# Designing a minibinder for an HNH endonuclease

The target is an HNH endonuclease from Pseudomonadota.

Target sequence: MANQITKHRKAAFDRQNGRCCYCGFLMWQDAAEPFAKSHRISVAQARPFQCTAEHLKARQDGGSDGPRNIAAACIRCNRTRHKGKKTPEPMQYQELVQKRLDRGGWVSLPAKTTLKRSNPPDLARLFEL

Starting binder sequence: MSDEERQREYEAITSEEWDEYERIADAAAARLSAELGVDDDEEYLEIYDEIWAAIETDVVREIDAKLRERFGGQ

Modelled complex:
């Protein structure tokens, strides 16, 4: 079970070119320290970019562990999405995150960082939503 | 120390501190939402995000300080 979710997370990570399905920043999978060094951020600042398995339909709502329901999301986006009583739909949440990023929020990074957001993946296409 | 052991310690320290600050932010968001009468989930997430943004620099500073103390000013 855990191996299957990890397998699907890794497959999603690859399909998404290593970028979070919501914010579009690069993520790290196994070790924060190399990622932090590569992008001129601290290990603490790398924590939000840890890759996690994102259930597009939340487990609490009956979402499966199958590959069509597992995206790769950074821990910042994943944990915040599930803070409220109802989990927002994936594309609605992606819009929310991008809106927050457009106004200069959501993540805090030092000016020297080489870490940059790209356009987020097309969730409907990648996961046939 | 092996690379694997170092990464486990990084993860343990950062996740413990990050989780503690998340609990503080969760409690503050719940309190503020109740005071404002917020029952919309999108508005609740906005309140949480604003609280997190207000403390994030301190969270990072505290975690980095603990990592420096554990690993000797690397």

Every structure here is predicted, and every binding outcome is computed from those structures rather than measured.

## The ends of the interface

Q: Binder Tyr10 contacts target Glu33 and Val43, Glu46 forms salt bridges with target Arg100 and Arg103, Glu56 grazes target Val107 and Ser108, and Asp64 hydrogen-bonds to target Ser42. Does the Y10A, E46N, E56L, D64K variant bind worse than its parent, the starting design?

A: Yes, it is predicted to bind far worse, with no reliable placement on the target. Removing acids and adding a lysine probably suits this positively charged surface poorly. The parent stays.

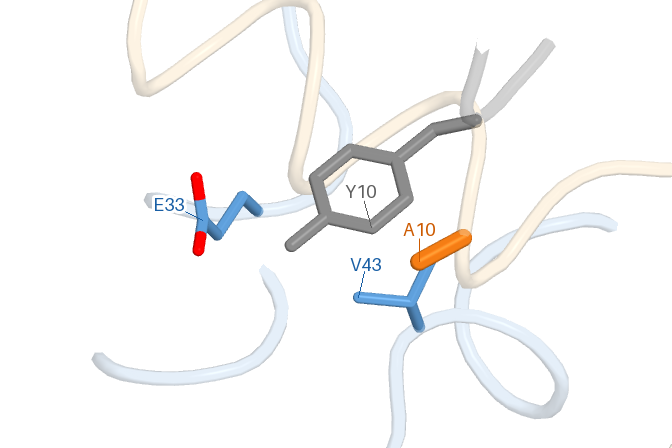
Y10A near target Glu33 and Val43, overlaid on the parent's pose, with the old side chain gray, the new one orange and target residues blue. In every panel, a dashed line is a polar contact in that particular model; only those that persist from model to model count as bonds in the text.

Q: In helix 1, Gln7 rests on target Ala31 and hydrogen-bonds to the Ala32 backbone and Glu33, while Glu11 skims target Trp28 and Gln50. How would Q7Y with E11L change the interaction?

A: It is predicted to weaken it, so neither is kept. Tyr7 lies against target Ala31 and Pro34, Leu11 makes only glancing contact, and binder Tyr10 loses its hydrogen bond to target Glu33. Contacts also form elsewhere, leaving the cause unclear.

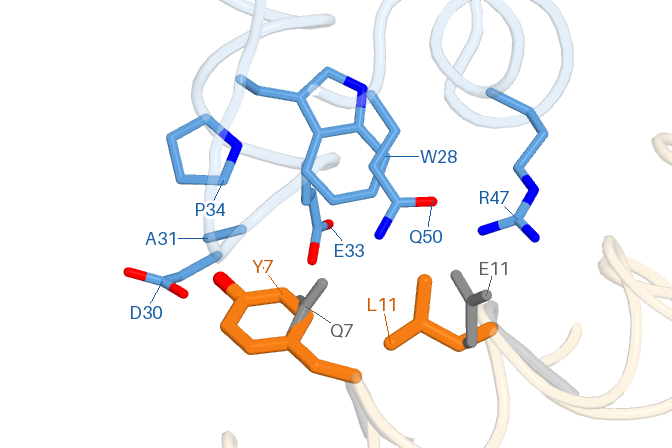
Q7Y and E11L with target Trp28, Ala31, Glu33 and Pro34.

Q: Tyr10 meets target Glu33 and Val43, Glu42 leans on target Leu96, Tyr48 on target Lys83, and Asp64 bonds to target Ser42. Can you work out how Y10H, E42R, Y48F and D64E affect recognition?

A: Predicted recognition is essentially the same, and the parent remains. His10 and Arg42 hardly reach the target, but Phe48 still contacts target Lys83 and Glu64 still bonds to target Ser42. These conservative replacements seem to preserve what matters: a ring and a hydrogen-bond acceptor.

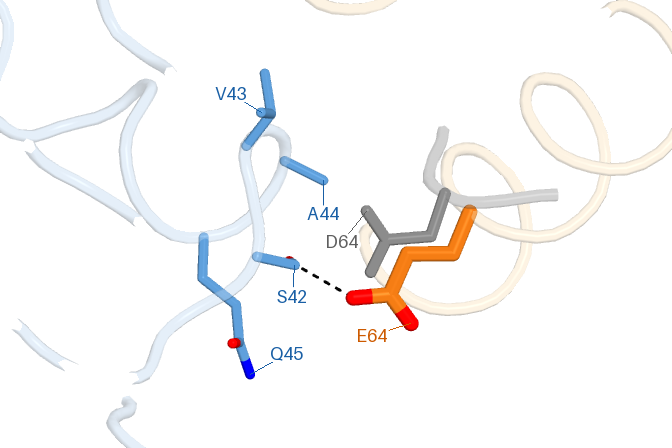
D64E beside target Ser42, Val43, Ala44 and Gln45.

Q: Ser15 brushes target Arg47, and Ile63 sits against target Ala44. What do you predict for complex formation with S15A and I63V?

A: It is predicted to be about the same, so the parent is retained. Ala15 still brushes the arginine and Val63 still reaches the alanine, suggesting that a smaller hydrophobic side chain suffices at 63.

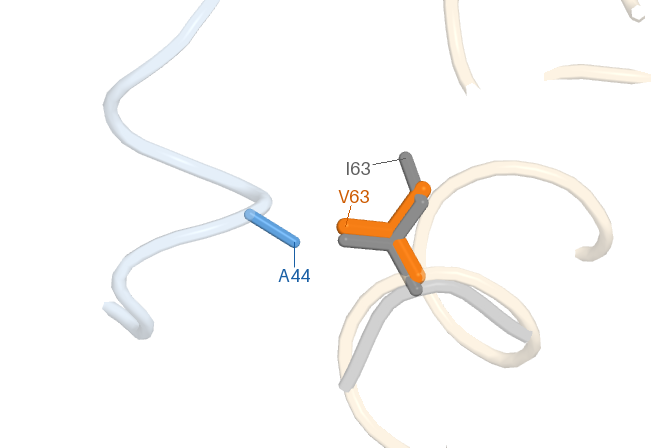
I63V next to target Ala44.

Q: Arg6 and Tyr10 both engage target Glu33, Glu46 pairs with target Arg100 and Arg103, and Asp64 bonds to target Ser42. What would you expect from R6F, Y10R, E46K and D64Y?

A: Expect much weaker binding, as no dependable complex emerges. Lys46 would bring positive charge toward the target's arginines, a plausible source of repulsion, though the other replacements may contribute. The variant is dropped.

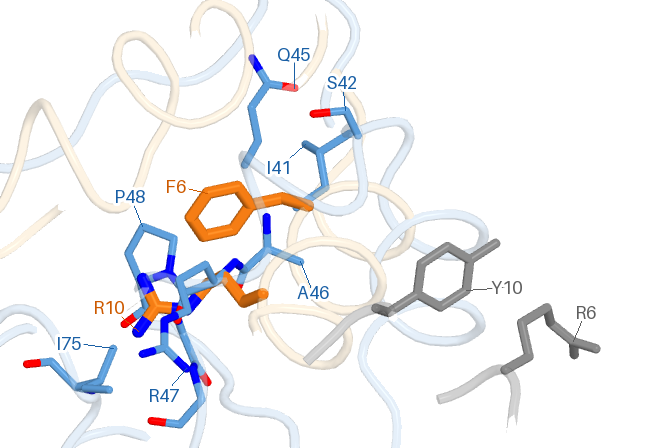
Y10R and R6F, overlaid on the parent's pose, with target residues including Gln45, Arg47 and Gln50.

## The helices around target Lys83

Q: Glu11 and Thr14 lie at the contact's edge, near target Trp28 and Val43 respectively. Glu22 forms salt bridges with target Arg79 and Lys83, and Asp26 with that same lysine. Is the E11L, T14E, E22I, D26L variant a worse binder?

A: Yes, far worse by prediction, and its position on the target is uncertain. Isoleucine and leucine cannot form salt bridges, so the changes at 22 and 26 are the likeliest suspects. The parent stands.

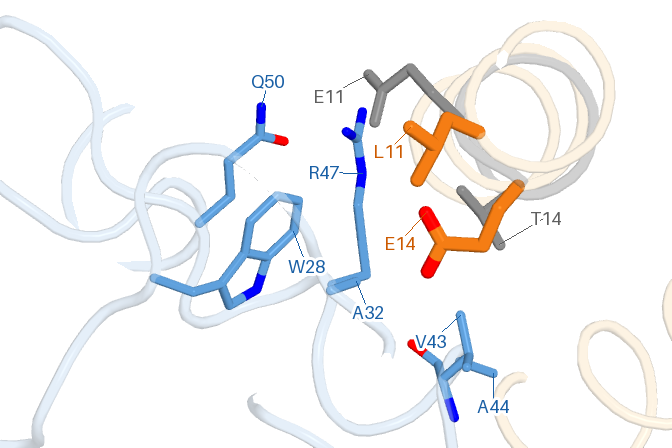
E11L and T14E, overlaid on the parent's pose, near target Trp28, Val43 and Arg47.

Q: Tyr10 hydrogen-bonds to target Glu33, Tyr44 covers target Lys83 and Gly84, Ile63 touches target Ala44, and Asp64 bonds to target Ser42. How would Y10F, Y44R, I63V and D64W alter the interaction?

A: They are predicted to weaken it greatly, yielding no trustworthy arrangement, and are discarded. Val63 is tolerated in an earlier variant, so suspicion falls more on an arginine facing the target's lysine, or a bulky tryptophan replacing a small acid.

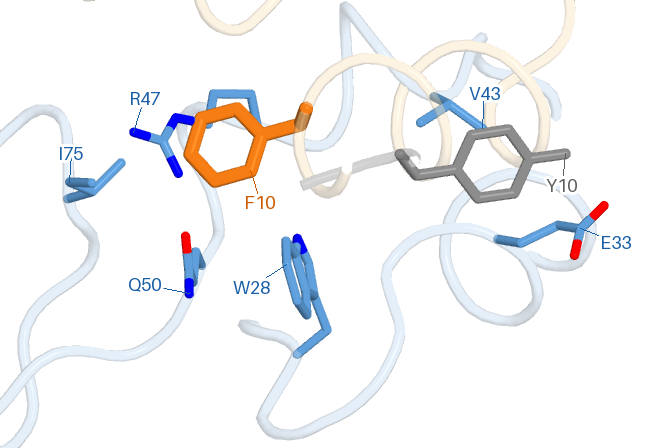
Y10F, overlaid on the parent's pose, with target Trp28, Glu33 and Val43.

Q: At the start of helix 2, Asp41 hydrogen-bonds to the backbone of target Lys85 and Lys86, while Tyr44 lies on target Lys83 and Gly84. What do D41P and Y44F do to recognition?

A: Predicted recognition improves, and this variant becomes the parent. Pro41 nestles against target Lys86 and Pro88, Phe44 keeps the tyrosine's contacts, and binder Asp39 gains a salt bridge to target Lys85. Proline often suits a helix's first turn and may steady this one against the target loop, although neither replacement is tested alone.

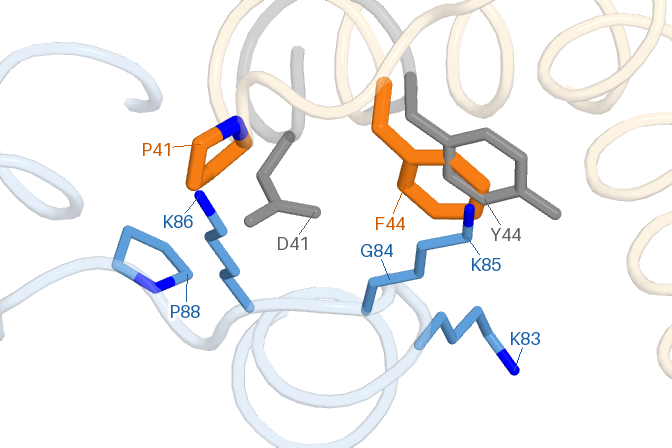
D41P and Y44F along the target loop from Lys83 to Pro88.

## Helix 1 and the middle of helix 2

Q: Glu11 now rests against target Trp28, and Ile63 against target Ala44. What is your forecast for complex formation with E11L and I63V?

A: It is predicted to be largely unaffected, so the parent continues. Leu11 only skims target Trp28, Arg47 and Gln50, while Val63 retains the alanine contact. Position 11 appears too peripheral to reward a hydrophobic side chain.

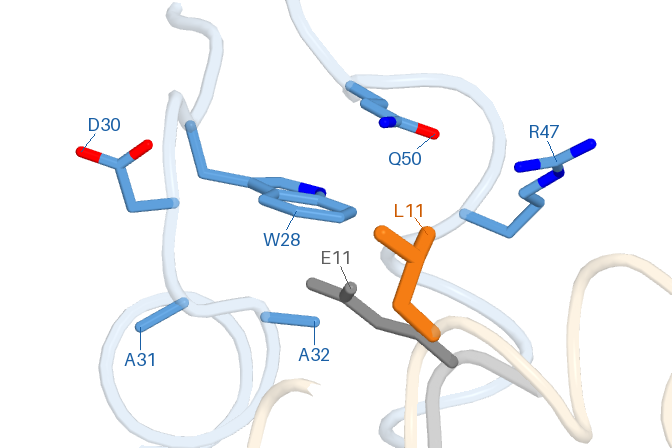
E11L near target Trp28, Arg47 and Gln50.

Q: Arg6 pairs with target Glu33, Glu11 touches target Trp28, Tyr48 lies across target Thr80 and Lys83, and Trp52 grazes target Arg76. What would you expect of R6G, E11H, Y48Q and W52Y?

A: Expect far weaker binding, with no convincing docked structure. Glycine removes a salt bridge and may loosen helix 1, while Gln48 lacks the ring that tyrosine and phenylalanine both offer. The causes cannot be separated, and nothing carries forward.

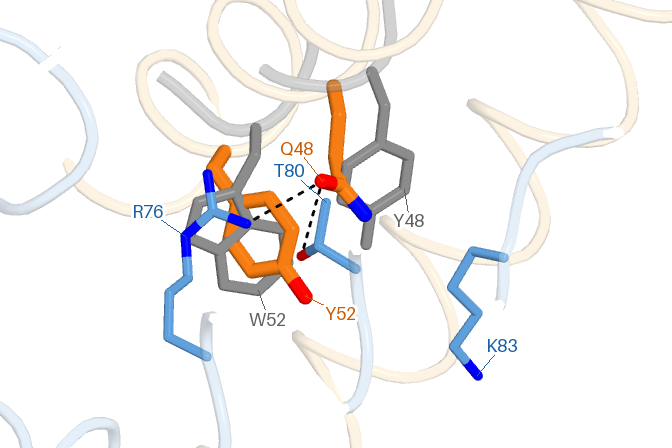
Y48Q and W52Y with target Arg76, Thr80 and Lys83.

Q: Gln7 contacts target Ala31 and the backbone of Ala32 and Glu33, and Glu11 touches target Trp28. Glu46 pairs with target Arg100, and Asp49 with target Arg76 and Arg100. Does the Q7Y, E11D, E46D, D49S variant bind worse than the parent?

A: No, it is predicted to bind better and becomes the new parent. Tyr7 spreads over target Ala31, Glu33 and Pro34, and Asp46 pairs with both target Arg100 and Arg103. Asp11 and Ser49 make only light contact, while binder Ser15 and Trp18 gain hydrogen bonds. These gains may outweigh the lost Asp49 salt bridges. Since Q7Y also appears in a variant predicted to be weaker, its value is unsettled.

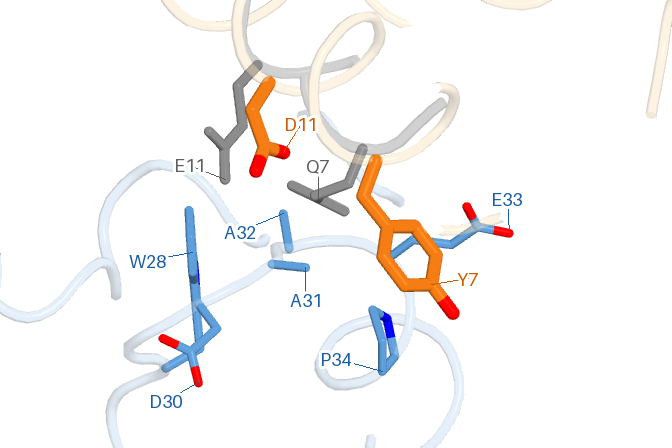
Q7Y and E11D beside target Trp28, Ala31, Glu33 and Pro34.

Q: Trp18 lies against target Arg47 and Pro48 and hydrogen-bonds to the target's Ala44 backbone, whereas Arg23 has no lasting contact. How would W18Y and R23A change the interaction?

A: They are predicted to weaken it and are set aside. Tyr18 keeps the same partners and Ala23 still has none, so local contacts explain little. The loss of salt bridges from binder Asp19 to target Arg47 and binder Asp39 to target Lys85 may contribute.

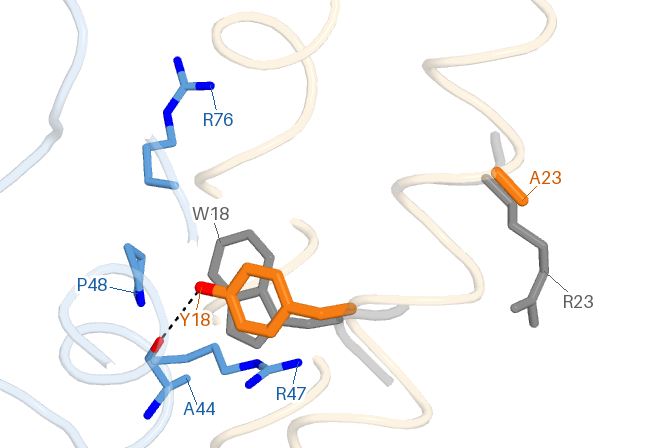
W18Y and R23A with target Ala44, Arg47, Pro48 and Arg76.

## The start of helix 2

Q: Arg6 pairs with target Glu33, Pro41 and Phe44 line the target loop from Lys83 to Pro88, and Leu45 sits among target Tyr93, Leu96, Arg100 and Trp106. How do you think R6Y, P41S, F44E and L45E affect recognition?

A: Predicted recognition suffers badly, and the parent is kept. The binder shifts: Ser41 and Glu44 lose touch, Glu45 contacts only target Arg100, and Tyr6 meets target Ala31. Even on a basic target, acids apparently cannot substitute for this nonpolar packing.

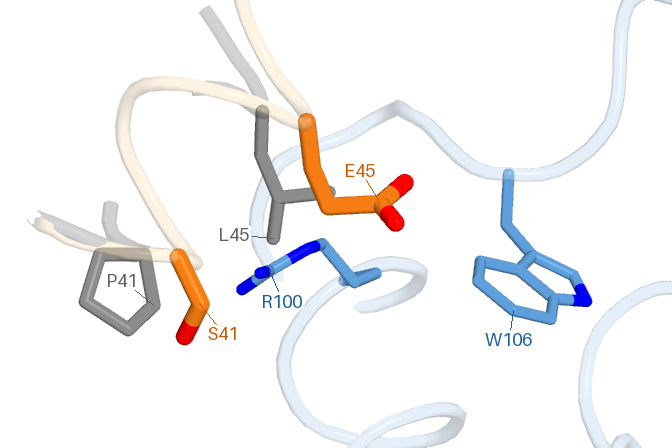
L45E and P41S near target Arg100 and Trp106, with the old binder overlaid on the new pose.

Q: Asp26 forms a salt bridge with target Lys83, and Leu45 occupies the target patch around Tyr93 and Trp106. What do you predict for complex formation with D26N and L45Y?

A: It is predicted to be strongly disfavored, so both are dropped. Asn26 touches the lysine without pairing charges. Tyr45 reaches target Thr80, Arg81 and Pro88 but leaves Arg100 and Trp106, and helix 1 loses hydrogen bonds. The larger ring may displace the binder, or the missing charge may be responsible.

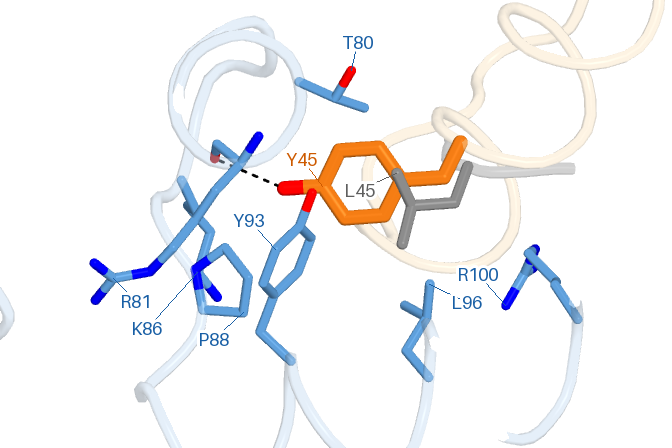
L45Y among target Thr80, Arg81, Pro88, Tyr93, Leu96 and Arg100.

## Around target Ser42, Arg47 and Arg76

Q: Ser15 hydrogen-bonds to target Arg47, Trp18 to the target's Ala44 backbone, and Asp64 to that backbone and target Ser42. Glu56 pairs with target Arg76. What would you expect from S15G, W18Y, E56T and D64E?

A: Expect much weaker binding, which leaves the parent in place. The binder moves and all those bonds disappear, though Tyr18 still lies on target Arg47 and Pro48. Glu64 is tolerated in an earlier variant, so a helix-loosening glycine combined with the smaller ring may matter more.

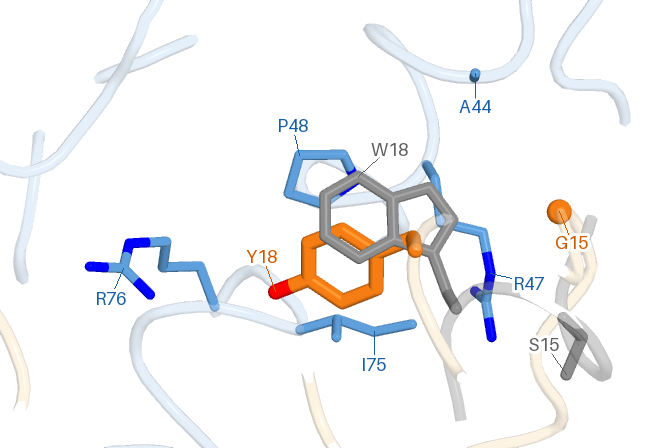
W18Y and S15G with target Ala44, Arg47 and Pro48.

Q: Ile51 makes no consistent target contact, while Glu56 pairs with target Arg76 and touches Ser108. Is the I51L, E56T variant worse at binding?

A: No, the two designs are predicted to be comparable, and the parent stays. Leu51 remains out of contact and Thr56 loses the salt bridge, while binder Trp52 settles against target Pro48 and Arg76. That packing may compensate, suggesting Glu56 is dispensable.

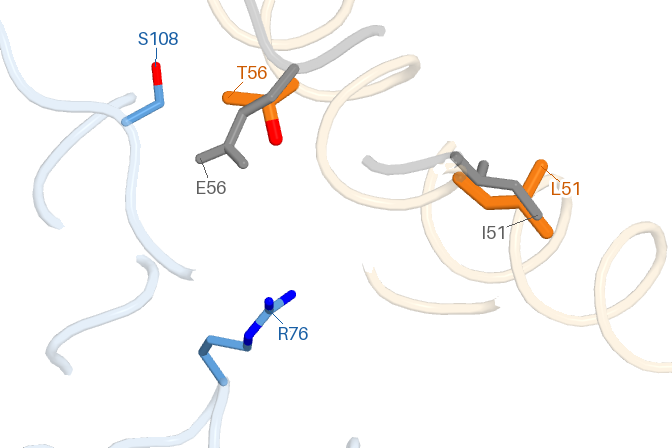
E56T and I51L with target Arg76 and Ser108.

## The whole interface

The best design carries Q7Y, E11D, D41P, Y44F, E46D and D49S. It has a confidently modelled interface and is predicted to bind far better than the starting design.

Final binder sequence: MSDEERYREYDAITSEEWDEYERIADAAAARLSAELGVDDPEEFLDIYSEIWAAIETDVVREIDAKLRERFGGQ

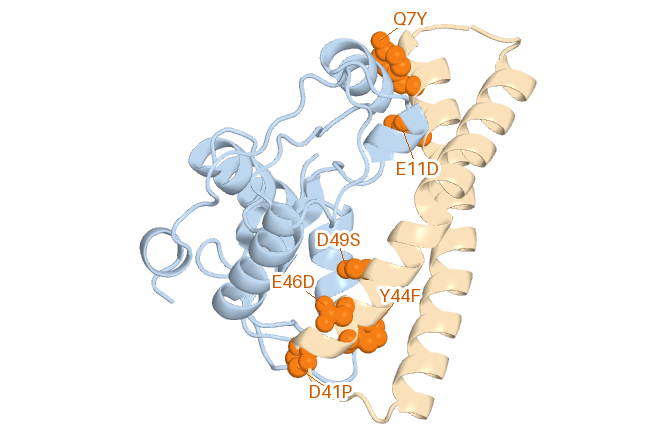
The final complex, with the target pale blue, the binder pale orange and side chains that differ from the start as orange spheres.

The predictions favor acids facing the target's basic residues: binder Asp19, Glu22 and Asp26 toward target Arg47, Arg79 and Lys83, and binder Asp46 toward target Arg100 and Arg103. The acids at binder positions 49 and 56 appear replaceable.

Alongside these charges, they favor close nonpolar packing: binder Pro41 and Phe44 on the target's Lys83 loop, binder Leu45 against target Tyr93, Leu96 and Trp106, tryptophan at 18 and an aromatic ring at 48. At the edges, the best design pairs binder Arg6 with target Glu33, lays Tyr7 on target Pro34 and bonds Asp64 to target Ser42. Binder positions 11 and 63 tolerate some variation.

Because replacements always come in groups, the cautions are inferences. The predictions argue against positive charge at binder positions 44 and 46, removing the acids at 22, 26 or 64, a charged or bulkier residue at 45, and glycine within helix 1.